Editing a minibinder against a DUF86 protein

The starting design is a helical minibinder of 94 residues, set against a DUF86 domain-containing protein from Cyanophyceae.

Target sequence: MQSREIHYLLDMLNAAKLARDFASGIEWEDFEADLMRQAAITREIEIIGKAARRISEESQAEVPDIPWHQIIGMRNRIVHEYDRLNLATI

Starting design: MKTKKEVFEKMAEFAKENDFSEEVIEELEAKAEESGDEIIEDKEQLKEAVREVIGGNSEELERIEEEGGSLEEWLDALIYMLLMLKLMIELLNQ

Every structure and binding outcome here is computed rather than measured.

The binder's fourth helix lays L75, L78, I79, L82 and L85 along a mostly hydrophobic target surface that includes L9, L13, A16, I48 and W68. Its third helix follows the target's V63 to P67 loop. Salt bridges join binder R51, E65 and D76 to target D65, R77 and R20, respectively. Each variant is made from the best design so far, the incumbent, and its edits are kept only if it wins.

Do K47E, L61T and L75H damage binding? Prediction: They do, severely. Binder L75 had rested on target A16, A19 and R20, and binder L61 on target P67. Polar replacements plausibly suit these spots poorly, but the variant has no reliable placement to inspect.

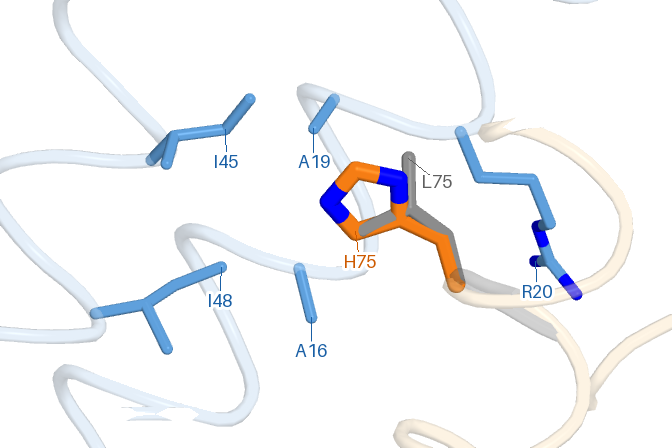
L75H near target A16, A19 and R20, with the old side chain gray, the new one orange and target residues blue. Only one of the repeated predictions is pictured each time, with dashes for its possible hydrogen bonds; only those that persist from model to model count as bonds in the text.

Would the G55A, L75Q and L78H variant bind less well than the incumbent? Prediction: Yes, far less well. Again the placement is uncertain. Binder L78 had nestled against target I48 and I71, so making both leucines polar probably undermines hydrophobic packing.

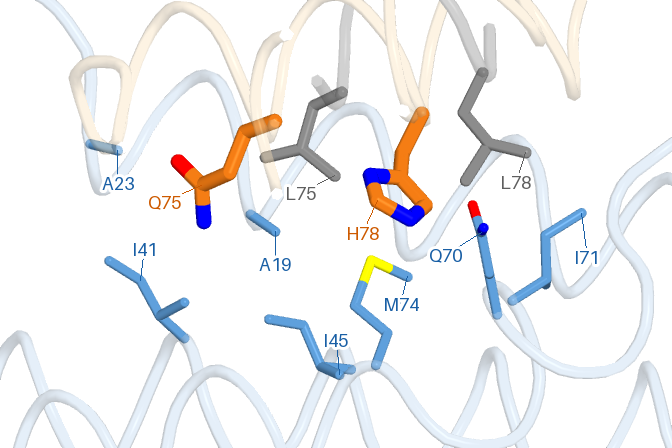
L75Q and L78H amid target A19, I45, I71 and M74.

Is the E65N, G69L and M88Y variant going to bind worse? Prediction: Yes, worse. Binder N65 trades the salt bridge with target R77 for hydrogen bonds, while binder L69 and Y88 find no lasting partner. Which edit matters most is unclear.

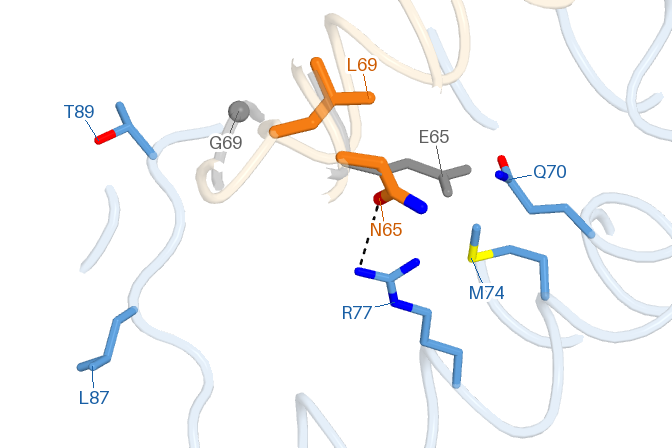
E65N and G69L with target Q70, M74 and R77.

Would the E72Q, L75V and K86W variant outcompete the incumbent? Prediction: No, plausibly it would lose heavily. Binder Q72 drops the hydrogen bond to target S24, the shorter V75 misses target A16, and W86 lets go of target L9. These losses along one helix may add up.

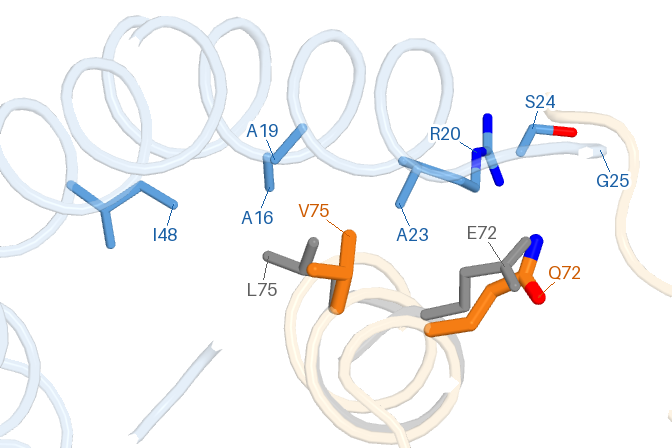
L75V and E72Q beside target A16, A19, R20 and S24.

How would you describe the impact of F20I, I25V, G55A and E66K on binding? Prediction: Positive, most likely, and this variant becomes the incumbent. Binder A55 settles against target D65, which glycine only grazed. Alanine also favors helices, but although the other edits make no lasting target contact, their contribution cannot be separated out.

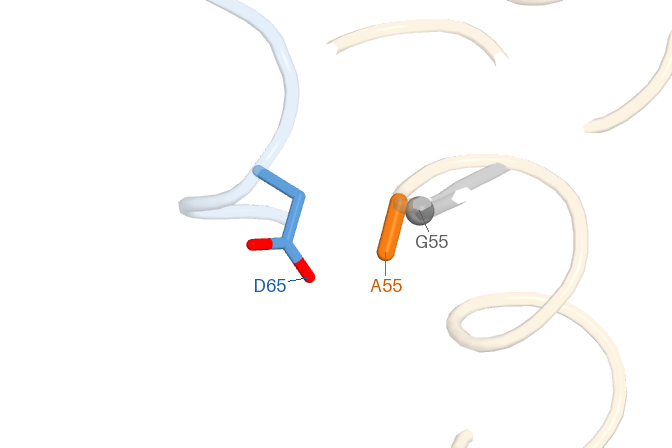
G55A next to target D65.

Do R51T, L83V and K86N damage binding? Prediction: They do; binding suffers. In the incumbent, binder R51 hydrogen bonds to the backbone of target E62, and binder K86 lies along target L9 and L10. Their shorter replacements hardly reach the target, which may explain the decline. Binder V83 still meets target L13.

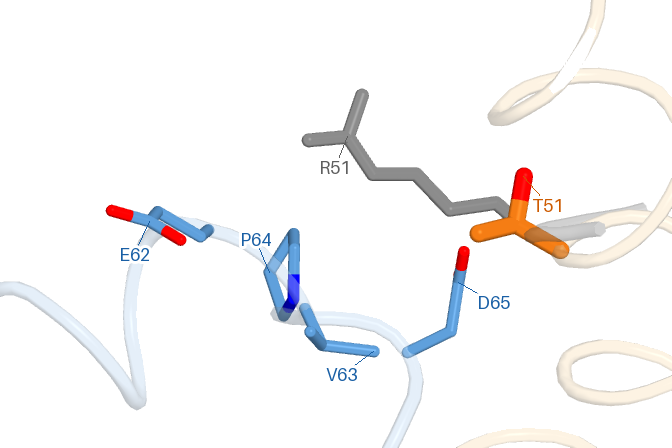
R51T alongside target E62, V63, P64 and D65.

Would the A55L, L78N, I79R and I89T variant bind less well than the incumbent? Prediction: Yes, less well. Binder N78 leaves target I48 and I71 for M74, and binder T89 loses target M1. Binder R79 also brings positive charge close to target R20, so repulsion may compound the poorer packing.

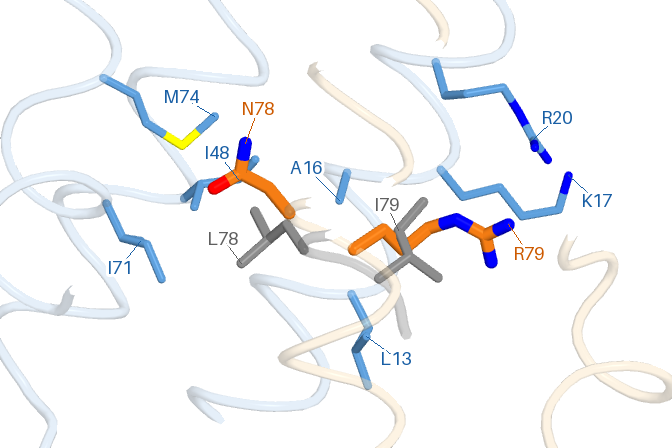
I79R and L78N among target K17, R20, I48 and M74.

Is the E65Y, G68A and L85A variant going to bind worse? Prediction: Yes, much worse. Binder A85 keeps target I66 but loses L9 and W68, probably leaving a hollow. Binder Y65 cannot form the salt bridge to target R77. The whole binder shifts, and its S58 loses a hydrogen bond to the backbone of target D65.

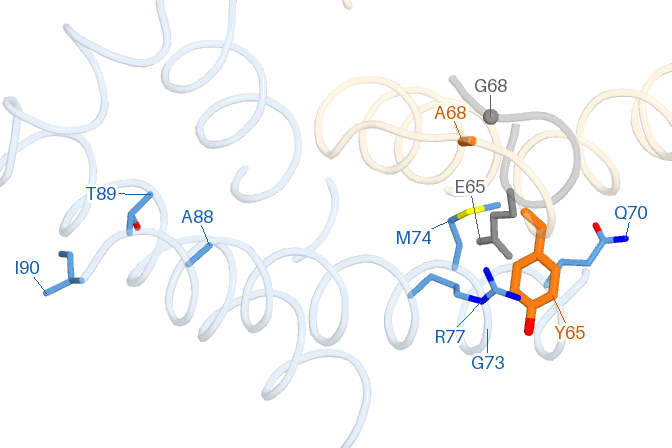
E65Y and G68A near target G73, M74, R77 and T89.

Would the E65M, W74I and M81I variant outcompete the incumbent? Prediction: Yes, plausibly it would, and it takes over. Binder M65 gives up the salt bridge but lies against target Q70 and R77, with a backbone hydrogen bond to the latter. Binder I81 meets target I66 instead of P67, while binder I74 only skims the surface. Binder R51, S58 and E62 gain packing on the target loop, suggesting a better overall fit that no single edit can claim.

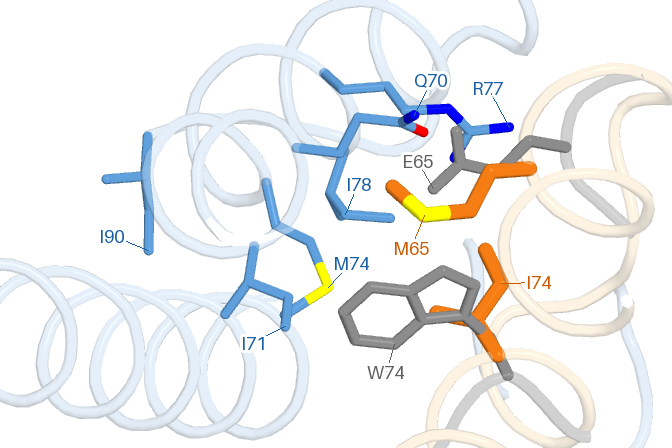
E65M and W74I with target Q70, M74, R77 and I78.

What impact do L75F, D76N, L78I and M88Q have on binding? Prediction: Negative, most likely. Binder F75 reaches additional target residues, but N76 reduces the salt bridge with target R20 to a hydrogen bond. Binder I78 loses target I48 and I71, and binder Q88 loses target V63. The larger ring apparently cannot compensate.

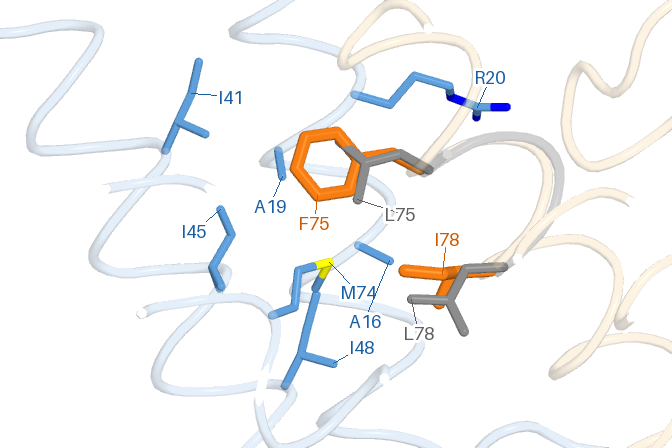
L75F and L78I amid target R20, I41, I45, I48 and M74.

Do I54V, S58I, G68Y and K86V damage binding? Prediction: They do; binding suffers greatly. Binder V54 falls short of target I66, and binder I58 lacks the hydroxyl that could bond to the backbone of target D65. A looser hold on this loop may outweigh the new contacts from binder Y68 and V86.

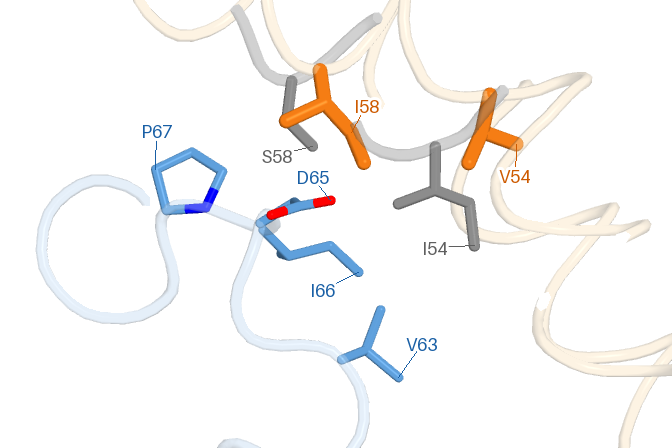
S58I and I54V against target V63, D65, I66 and P67.

Would the K47Q, A55L, S58M and K86V variant bind less well than the incumbent? Prediction: Yes, by a wide margin. Binder L55 and M58 move from target D65 to P67, the serine's hydrogen bond disappears, and the binder sits differently. The larger side chains may crowd the loop.

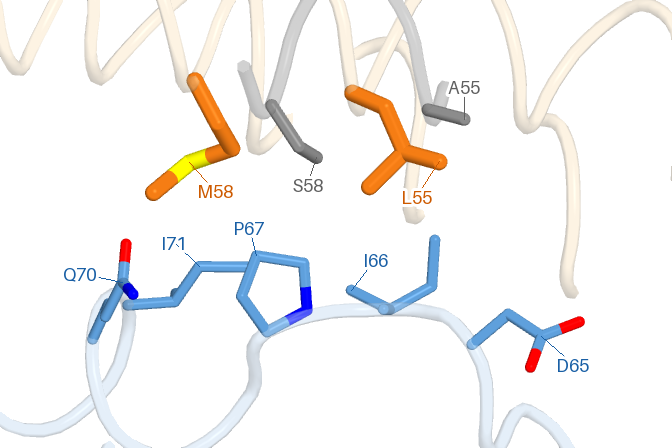
S58M and A55L beside target D65, P67, Q70 and I71.

Is the R51N, L61D and L71D variant going to bind worse? Prediction: Yes, far worse. Binder L71 had sat among target A23, I41 and I78, and binder L61 against target P67. Burying aspartates there is probably costly, though no dependable arrangement emerges to confirm it.

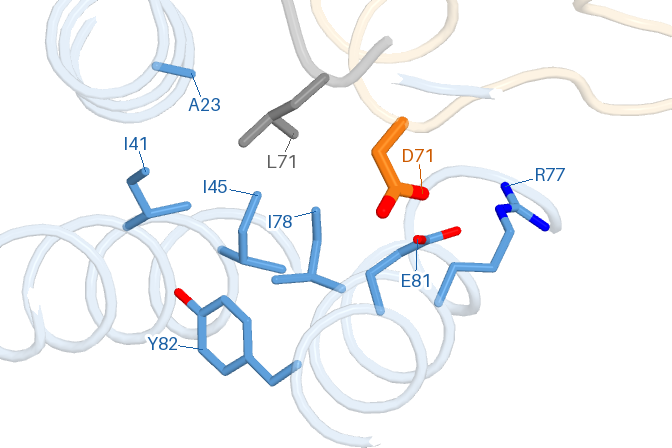
L71D among target A23, I41 and I78.

Would the L61A, E72D, I79V and M88I variant outcompete the incumbent? Prediction: No, plausibly it would lose badly. Binder V79 and I88 keep their partners, but A61 no longer reaches target P67 and D72 loses the hydrogen bond to target S24. Side-chain length seems to matter even when charge is preserved.

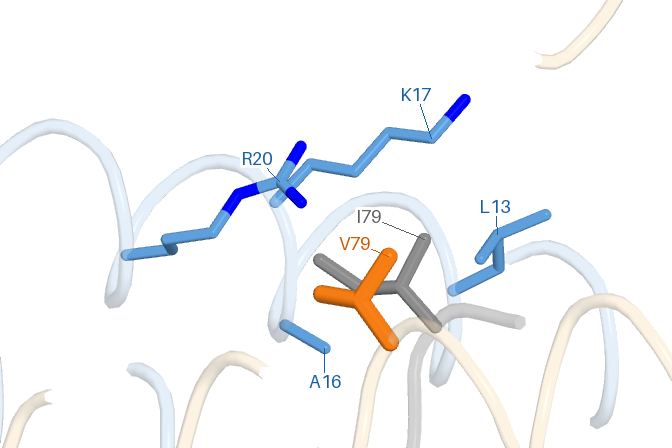
I79V facing target L13, A16, K17 and R20.

How would you describe the impact of L61F, L75M, L85E and K86E on binding? Prediction: Negative, most likely. Binder F61 and M75 broaden their contacts. However, binder E85 puts a charge against hydrophobic target L9, V63 and I66, a likely penalty, and binder E86 only brushes target L10 and its neighbors.

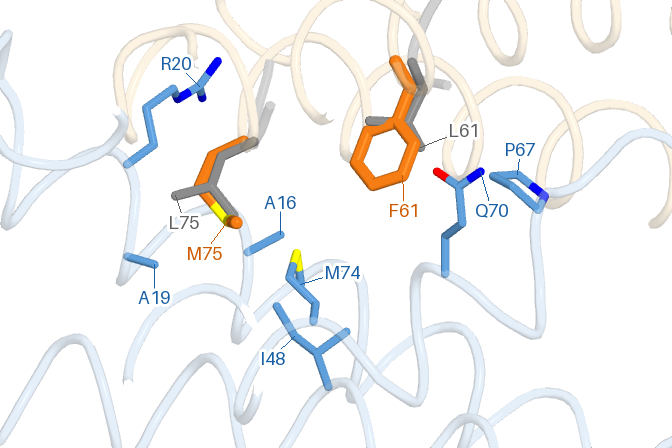
L75M and L61F near target A16, R20, P67 and M74.

Do L78K, L82M and L85I damage binding? Prediction: They do, severely. The binder's original leucines covered a hydrophobic patch including target L9, M12, I48, W68 and I71. A buried lysine is a natural suspect, but with no trustworthy placement the cause stays open.

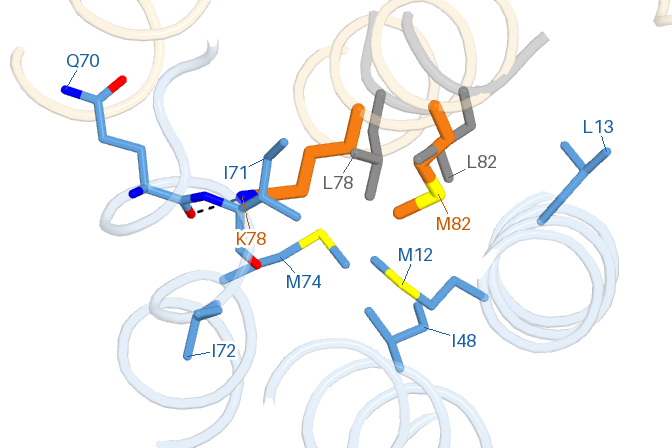
L78K and L82M with target M12, L13, I48 and I71.

The best design overall carries F20I, I25V, G55A, E65M, E66K, W74I and M81I. It is predicted to bind far better than the start, with a confidently modelled interface.

Final design: MKTKKEVFEKMAEFAKENDISEEVVEELEAKAEESGDEIIEDKEQLKEAVREVIAGNSEELERIMKEGGSLEEILDALIYILLMLKLMIELLNQ

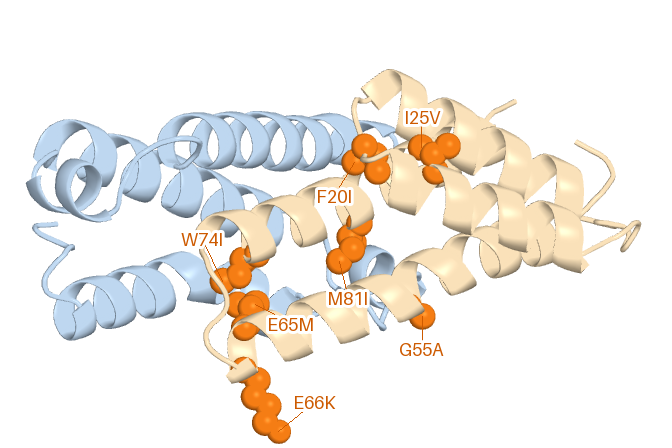
The final complex, with the target pale blue, the binder pale orange and side chains that differ from the start as orange spheres.

For this target, the predictions favor a hydrophobic stripe on the binder's fourth helix: L71, L75, L78, I79, L82 and L85. Alongside it, they favor binder E72 hydrogen bonding to target S24, binder D76 pairing with target R20, and the long binder K86 lying on target L10.

On the third helix, they favor a close fit to the target loop, with reach from binder R51, packing from I54 and L61, a small A55, and S58 bonding to the backbone of target D65. Methionine works at binder position 65 in the company of I74 and I81. Because edits came in groups, these preferences are inferences, but the predictions argue against polar or charged residues in the stripe, shortened anchors, bulk at binder positions 55 and 58, and positive charge beside target R20.